Mutational analysis of an antibody Fv against a pentapeptide repeat-containing protein

The target was a pentapeptide repeat-containing protein from Gaiella sp., and the binder was an antibody Fv with a heavy chain (HC) and a light chain (LC), each numbered sequentially from its first residue.

Target sequence: DCRLDLVGLRFAKLERVVFRDCRMSECDFYEASLKDVTFERCELRGARFSGATIERVDLSACDLAGASGVDALRGARMSWDDVLANAPVFASALGIEILD

Starting Fv: VH: QVQLQQSDAELVKPGASVKISCKASGYTATNPIFHWVKQKPEQGLEWIGYILASYGITKYNEKFKGKATLTADKSSSTAYMQLNSLTSEDSAVYFCKMFPQAYWGQGTTLTVSS VL: DIVMTQSQKFMSTSLGNRVSVTCKASQNVNEYVAWFQQKPGQSPKTLIYSAKYRQSGVPDRFTGSGSGTDFTLTINNVQSEDLAEYFCQQNYGGSSTFGGGTKLEIK

All structures, contacts and binding outcomes described here were calculated from models; none was measured in the laboratory.

1. The first mutant carried three mutations: HC Thr28 to Ile in CDR-H1, LC Tyr32 to Glu in CDR-L1 and LC Arg54 to Gln in CDR-L2. Thr28 had made only slight contact with target Glu43 and Asp63. Tyr32 had packed against target Met78 and Ser79 and hydrogen-bonded to the backbone of Met78, while Arg54 had used its own backbone to hydrogen-bond target Arg41. Predicted affinity increased, and the mutant became the incumbent. Glu32 now packed against Ser79 and Trp80 and hydrogen-bonded to the backbone of Trp80; Ile28 grazed Arg45, and Gln54 kept the backbone bond. Removing a positive charge beside Arg41 may have helped, but the three contributions could not be separated.

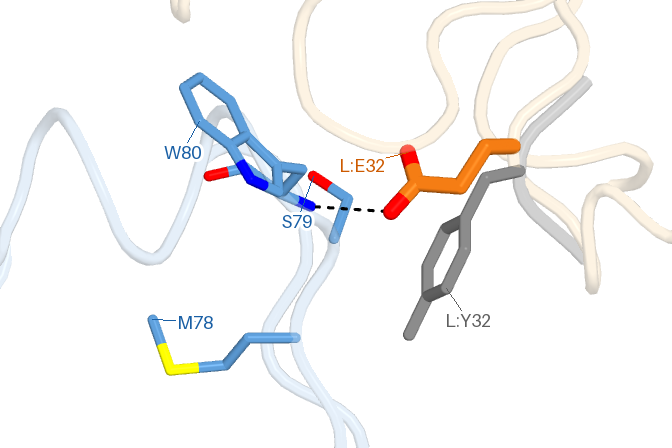
Close-up of LC Tyr32 to Glu, with the old side chain in gray, the new one in orange and target residues Met78, Ser79 and Trp80 in blue. Each close-up shows one of several predicted models, with close polar atoms joined by dashes; the text follows the consensus of the predictions, so the two can differ.

2. Next, HC Pro32 in CDR-H1 was changed to Ala and LC Gln54 was returned to Arg. Pro32 had no steady contact with the target, and Gln54 held Arg41 through its backbone. Predicted affinity decreased, so the incumbent was retained. Ala32 also lacked a steady contact, and Arg54 preserved the backbone bond. The listed contacts therefore did not explain the loss, although restoring a positive charge near Arg41 may have contributed.

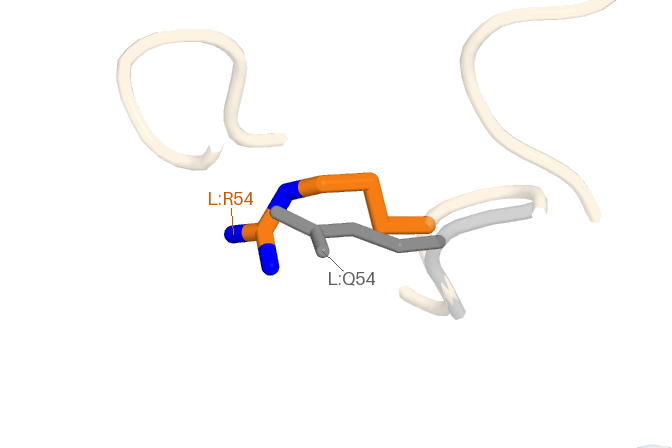
Close-up of LC Gln54 to Arg, with no target residue close enough to be drawn.

3. The third mutant combined HC Tyr27 to Lys, HC Ile33 to Phe and LC Gly93 to Arg. In CDR-H1, Tyr27 had packed against target Glu43 and hydrogen-bonded to Arg45, and Ile33 had packed against Asp81, Leu84 and Ala85. Gly93, in CDR-L3, had made marginal contact with Trp80. Predicted affinity decreased greatly, and the incumbent stood. Lys27 formed a salt bridge with Glu43 but lay close to the like charge of Arg23. Phe33 kept the neighbors of Ile33, and Arg93 packed against Trp80. Elsewhere, HC His35 lost its hydrogen bond to Asp81, HC Tyr50 its packing on Leu84 and LC Glu32 its packing on Trp80. The bulkier side chains may have disturbed these neighbors, though no single mutation could be blamed.

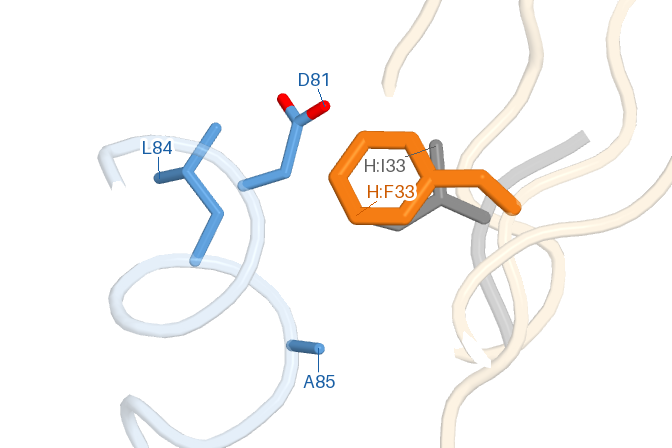
Close-up of HC Ile33 to Phe, with target residues Asp81, Leu84 and Ala85.

4. HC Ala29 to Tyr in CDR-H1 was combined with LC Gln55 to Tyr in CDR-L2 and LC Gly94 to Thr in CDR-L3. The original residues had made only faint contacts, with target Asp63, Arg41 and Trp80 respectively. Predicted affinity decreased, leaving the incumbent in place. Tyr29 hydrogen-bonded to the backbone of Cys62 and packed against Cys62, Asp63 and Ala85, whereas Tyr55 gained little and Thr94 had no steady contact. LC Glu32 also lost its packing on Trp80. The new contacts around Tyr29 evidently did not compensate, but the model did not show why.

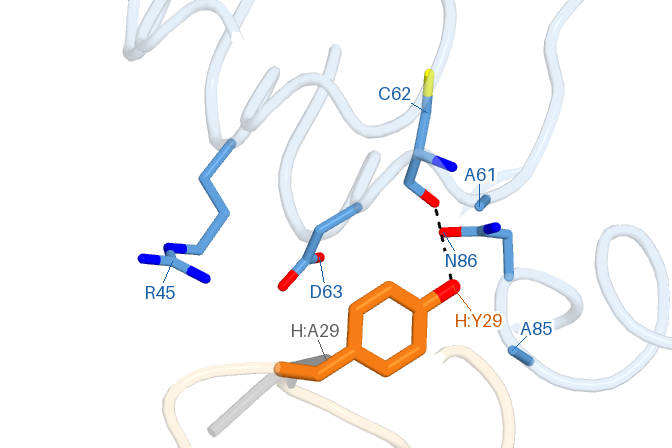
Close-up of HC Ala29 to Tyr, with target residues including Ala61, Cys62, Asp63 and Ala85.

5. A single mutation, HC Asn31 to Val, was made in CDR-H1. Asn31 had packed against target Ala85 and hydrogen-bonded to its backbone. Predicted affinity decreased, and the incumbent was unchanged. Val31 still packed against Ala85 but lost the hydrogen bond, which its nonpolar side chain could not make. That loss probably accounted for the result.

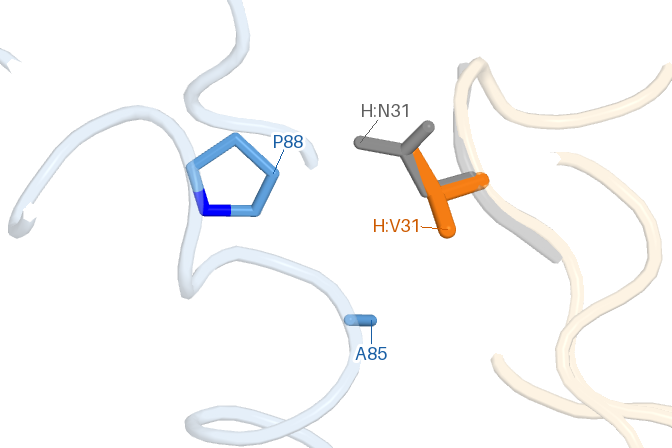
Close-up of HC Asn31 to Val, with target residues Ala85 and Pro88.

6. HC Tyr55 to Phe, in CDR-H2, was also tested alone. Tyr55 had packed against target Pro88 and Ile98. Predicted affinity was essentially unchanged, so the incumbent was kept. Phe55 still packed against Pro88, though no longer against Ile98. The aromatic ring probably mattered more here than the hydroxyl group, which had made no listed hydrogen bond.

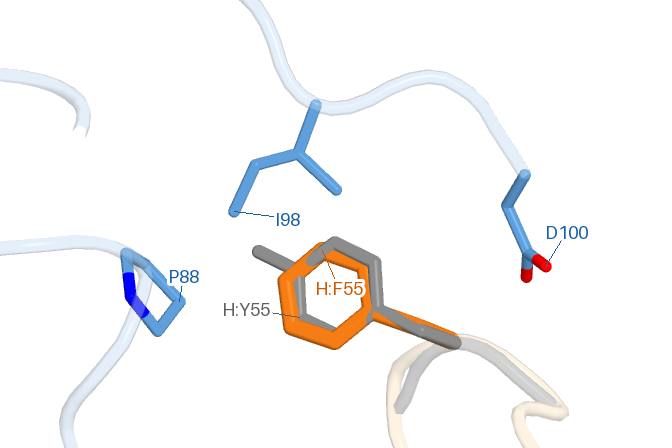
Close-up of HC Tyr55 to Phe, with target residues Pro88, Ile98 and Asp100.

7. LC Tyr49, a framework residue, was replaced by Pro. The tyrosine had hydrogen-bonded to target Arg41 and packed against Arg41 and Ala61. Predicted affinity decreased, and the incumbent remained. Pro49 had no steady target contact, and LC Glu32 lost its packing on Trp80. The smaller, nonaromatic side chain probably could not replace the tyrosine's combination of packing and hydrogen bonding.

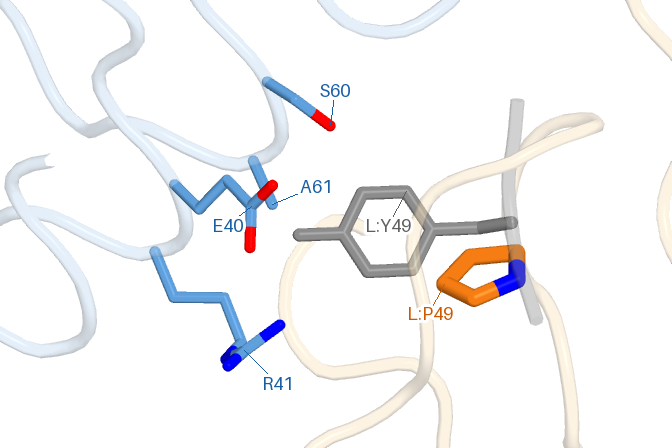
Close-up of LC Tyr49 to Pro, with target residues Glu40, Arg41, Ser60 and Ala61.

8. The eighth mutant joined HC Ile28 to Gln and HC Thr30 to Tyr, both in CDR-H1, with LC Ser50 to Asp in CDR-L2. Ile28 had grazed target Arg45. Thr30 had hydrogen-bonded to Arg45 and Asp63, bonded Asp63 again through its backbone and packed against Ala65. Ser50 had lightly touched Ser60 and Ser79. Predicted affinity decreased, and the incumbent was not replaced. Gln28 gained a backbone hydrogen bond to Arg45, but Tyr30 retained only the packing on Ala65. Asp50 hydrogen-bonded to Ser60 while sitting near the like charge of Asp82. The lost polar contacts of Thr30 were a plausible cause, though not an isolated one.

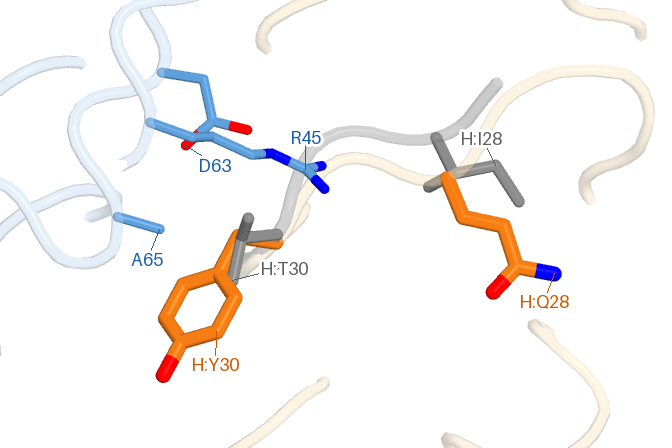
Close-up of HC Thr30 to Tyr and HC Ile28 to Gln, with target residues Arg45, Asp63 and Ala65.

9. Two CDR-H1 mutations followed: HC Thr30 to Ser and HC His35 to Lys. Thr30 made the polar contacts with target Arg45 and Asp63 and the packing on Ala65 described above, while His35 hydrogen-bonded to Asp81. Predicted affinity increased, and this mutant became the new incumbent. Ser30 kept every hydrogen bond but not the packing, and Lys35 formed a salt bridge with Asp81. HC Asn31 lost its packing on Ala85. A positive charge facing Asp81 may have been favorable, but the effect was not separated from that of Ser30.

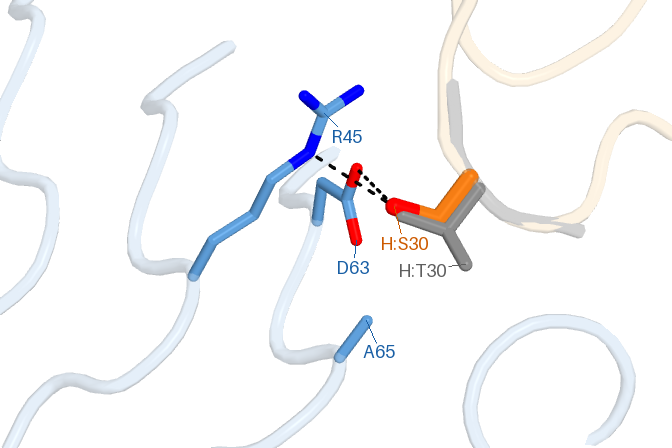
Close-up of HC Thr30 to Ser, with target residues Arg45, Asp63 and Ala65.

10. HC Tyr27 to Lys was then combined with HC Phe99 to Val in CDR-H3 and LC Glu32 to Phe. Tyr27 had packed against target Glu43 and hydrogen-bonded to Glu43 and Arg45. Phe99 had packed against Ala61, Asp81, Asp82 and Ala85, and Glu32 had contacted Ser79 and Trp80, including the backbone of Trp80. Predicted affinity decreased greatly; the incumbent was retained. Lys27 again paired with Glu43 near the like charge of Arg23. Val99 packed only against Asp81, and Phe32 packed against Met78 and Ser79 without a hydrogen bond. HC Pro100 gained packing on Asp81, Asp82 and Ala85, but LC Tyr49 and LC Gln54 lost their hydrogen bonds to Arg41, and Tyr49 its packing on Ala61. Valine's smaller size may explain the reduced packing at position 99, but not the whole decrease.

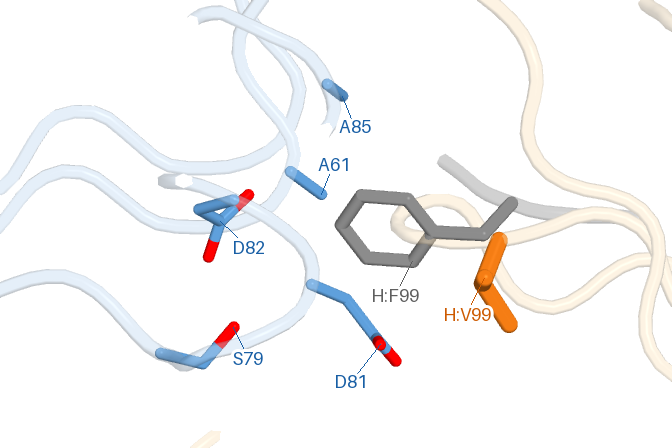
Close-up of HC Phe99 to Val, with target residues Ala61, Ser79, Asp81, Asp82 and Ala85.

11. LC Lys52 to Glu in CDR-L2 was paired with LC Gly94 to Ser in CDR-L3. Lys52 had lain close to the like charge of target Arg77, and Gly94 had only brushed Trp80. Predicted affinity decreased greatly, and the incumbent held. Glu52 made no steady contact, so reversing the charge brought no listed salt bridge with Arg77. Ser94 packed against Trp80, and LC Gly93 gained a backbone hydrogen bond to it. However, HC Asn31 lost its bond to the backbone of Ala85, and LC Glu32 lost both its packing on Trp80 and its bond to that residue's backbone. These losses may have outweighed the gains, but neither mutation could be assigned responsibility.

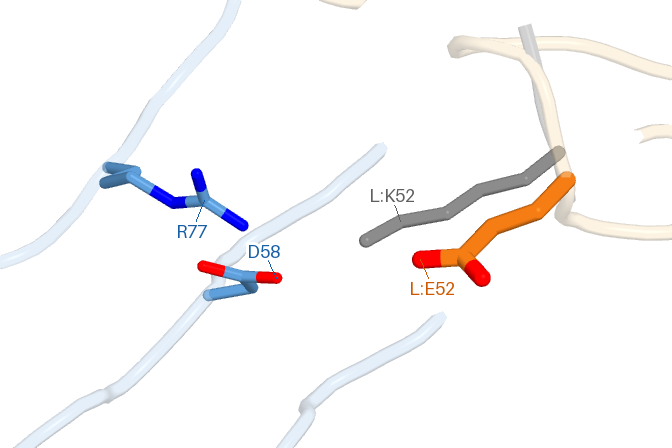
Close-up of LC Lys52 to Glu, with target residues Asp58 and Arg77.

12. LC Gln55 to Trp and LC Gly94 to Ala were introduced together. Both original residues had made faint contacts, Gln55 with target Arg41 and Gly94 with Trp80. Predicted affinity decreased greatly, and the incumbent stayed as it was. Trp55 packed against Arg41, Ala94 had no steady contact, and LC Glu32 lost its packing on Trp80. These changes seemed too small to explain the size of the decrease.

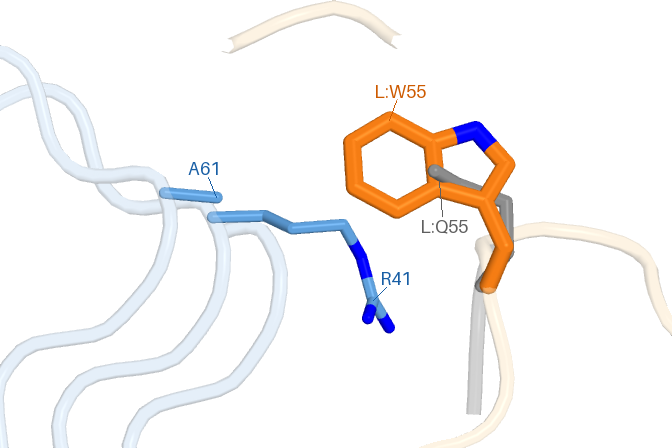
Close-up of LC Gln55 to Trp, with target residues Arg41 and Ala61.

13. HC Ala102 to Met, in CDR-H3, was made alone. Ala102 had no steady contact with the target. Predicted affinity increased, and the mutant replaced the incumbent. Met102 made only light contact with target Ala61. Its larger nonpolar side chain may have suited this edge of the interface, but so slight a contact did not fully explain the gain.

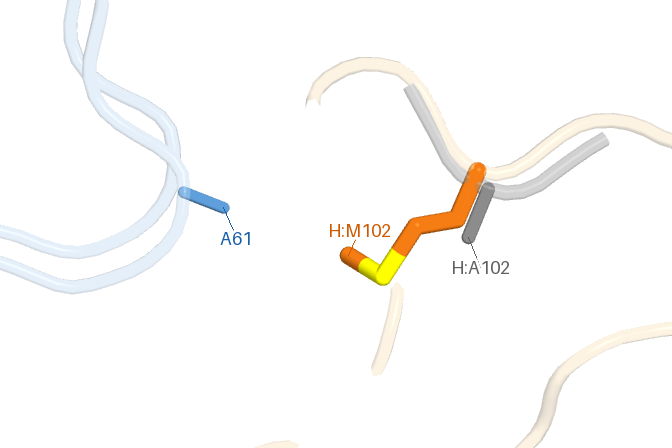
Close-up of HC Ala102 to Met, with target residue Ala61.

14. LC Ser56 to Arg, in CDR-L2, was another single mutation. Ser56 had packed against target Arg41. Predicted affinity stayed about the same, and the incumbent was kept. Arg56 packed against Asp21 and Arg41 and formed a salt bridge with Asp21. Its attraction to Asp21 may have been offset by its proximity to the positive charge of Arg41.

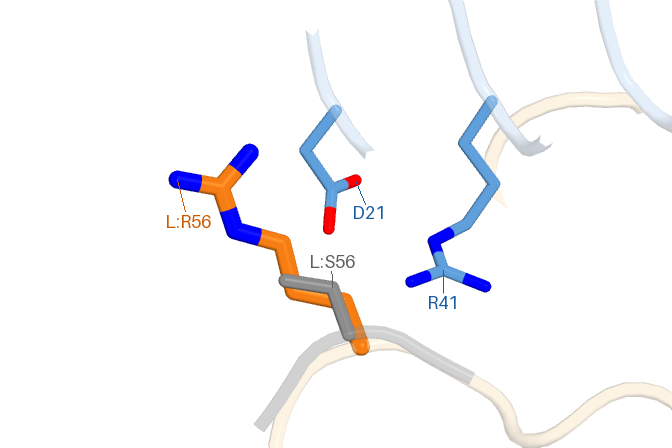
Close-up of LC Ser56 to Arg, with target residues Asp21 and Arg41.

15. HC Ser30 to Asn was tested alone. Ser30 had hydrogen-bonded to target Arg45 and Asp63, with a further backbone bond to Asp63. Predicted affinity decreased, and the incumbent was unchanged. Asn30 kept the backbone bond and packed against Ala65, but lost the side-chain bonds. Polarity alone was apparently insufficient at this position; the larger amide side chain did not reproduce serine's contacts.

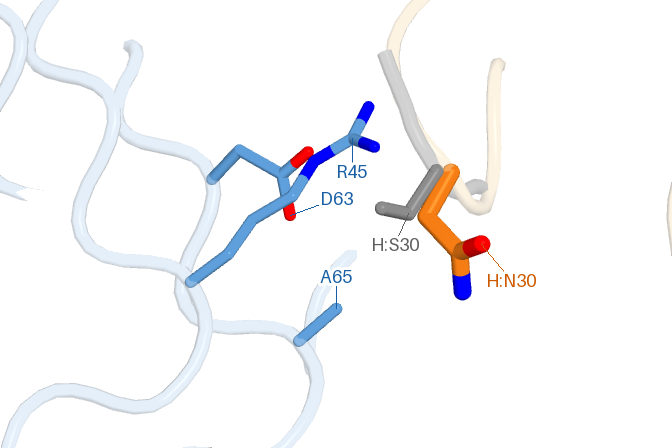
Close-up of HC Ser30 to Asn, with target residues Arg45, Asp63 and Ala65.

16. HC Tyr27 to Leu was combined with LC Gly94 to Glu. Tyr27 had packed against and hydrogen-bonded to target Glu43, while Gly94 had made marginal contact with Trp80. Predicted affinity decreased, and the incumbent remained. Neither Leu27 nor Glu94 made a steady contact. Leucine could not hydrogen-bond to Glu43, a likely contributor, although the mutation at position 94 left its share uncertain.

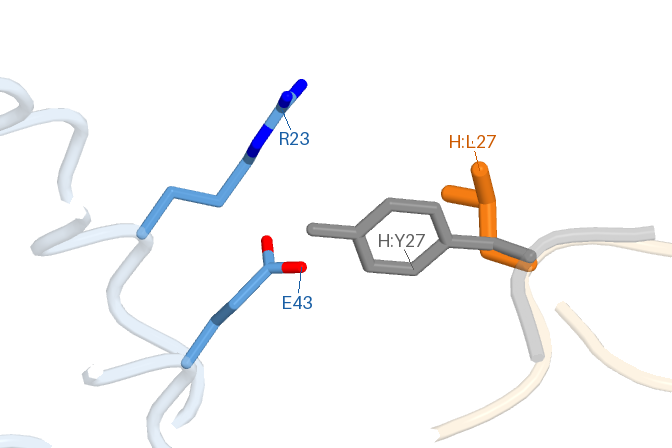
Close-up of HC Tyr27 to Leu, with target residues Arg23 and Glu43.

17. HC Ser30 to Trp, HC Pro100 to Leu and LC Ser56 to His formed the next mutant. Ser30 had its hydrogen bonds to target Arg45 and Asp63, Pro100 in CDR-H3 had packed against Ala61, and Ser56 against Arg41. Predicted affinity decreased greatly, so the incumbent was retained. Trp30 kept the backbone bond to Asp63 and packed against Ala65 and Pro88, but lost the side-chain bonds. Leu100 packed against Ala61, Cys62 and Asp63, and His56 contacted Asp21 and Arg41, hydrogen-bonding to Asp21. HC Tyr27 exchanged its hydrogen bond to Glu43 for one to Asp63. The added packing may not have repaid the lost polar contacts, but the three effects remained entangled.

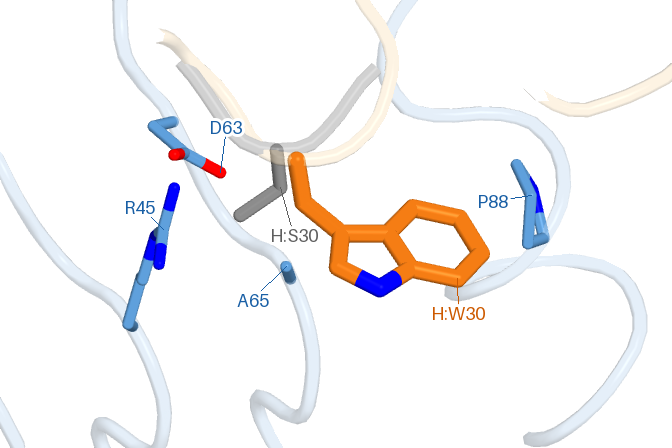
Close-up of HC Ser30 to Trp, with target residues Arg45, Asp63, Ala65 and Pro88.

18. HC Tyr50 to Phe in CDR-H2 was joined with HC Pro100 to Leu. Tyr50 had packed against target Leu84, and Pro100 against Ala61. Predicted affinity decreased, and the incumbent was not displaced. Phe50 packed against Trp80 and Leu84, while Leu100 packed against Ala61, Cys62, Asp63 and Ala85. Packing had broadened at both positions, so the contacts did not explain the decrease.

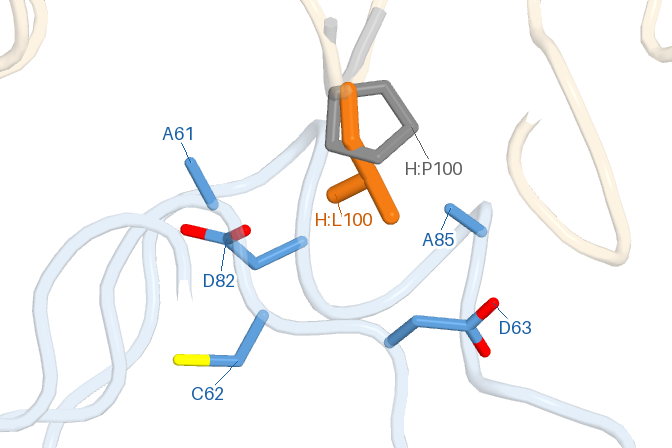
Close-up of HC Pro100 to Leu, with target residues Ala61, Cys62, Asp63, Asp82 and Ala85.

The best design was therefore the mutant from paragraph 13. It carried HC Ile28, Ser30, Lys35 and Met102 and LC Glu32 and Gln54. Its predicted affinity was greatly increased over that of the starting Fv, and its modelled interface was confident.

Final Fv: VH: QVQLQQSDAELVKPGASVKISCKASGYIASNPIFKWVKQKPEQGLEWIGYILASYGITKYNEKFKGKATLTADKSSSTAYMQLNSLTSEDSAVYFCKMFPQMYWGQGTTLTVSS VL: DIVMTQSQKFMSTSLGNRVSVTCKASQNVNEEVAWFQQKPGQSPKTLIYSAKYQQSGVPDRFTGSGSGTDFTLTINNVQSEDLAEYFCQQNYGGSSTFGGGTKLEIK

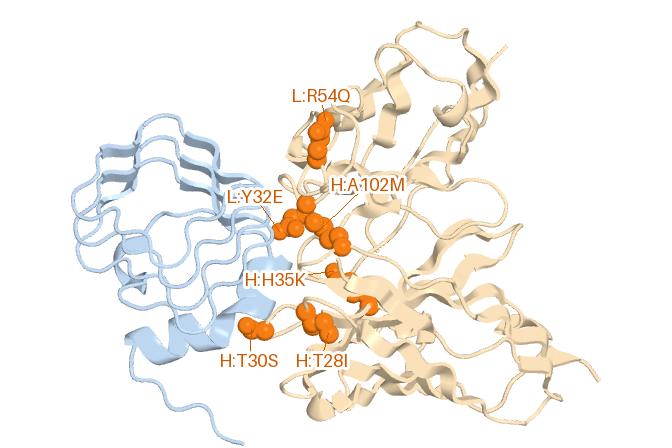
The whole final complex, with the target in pale blue, the binder in pale orange and the side chains that differ from the start as orange spheres.

For this target, the predictions favored a heavy chain that combined precise polar contacts with nonpolar packing. The clearest evidence came from single mutations. HC position 31 called for a side chain able to hydrogen-bond to the backbone of target Ala85, as Asn did and Val did not. At position 30, a small hydroxyl side chain matched target Arg45 and Asp63; Asn was unfavorable alone, and Tyr and Trp appeared only in weaker combinations. Position 55 needed an aromatic ring against Pro88, with Tyr and Phe predicted to be equivalent, and Met was favored over Ala at position 102. Lys35, facing Asp81, was promising but arrived together with Ser30.

On the light chain, Tyr49 was supported by a single mutation and should keep its contacts with Arg41 and Ala61. Position 56 tolerated Ser or Arg. Glu32 and Gln54 belonged to the best design, but their individual value was not established. LC Glu31 and Tyr53 made extensive or charged contacts in the final model, with Arg77 and with the Thr38, Glu40, Asp58 and Ser60 patch respectively, yet neither was tested.

The predictions advised against exchanging hydrogen-bonding side chains for bulk at HC position 30 or for a nonpolar group at position 31. More tentatively, they favored keeping HC Tyr27, Ile33, Phe99 and Pro100 and LC Lys52, Gln55 and Gly94, since every replacement tried there accompanied a decrease, though always alongside other mutations. Additional contacts alone were a poor guide: several mutants gained packing and still lost predicted affinity.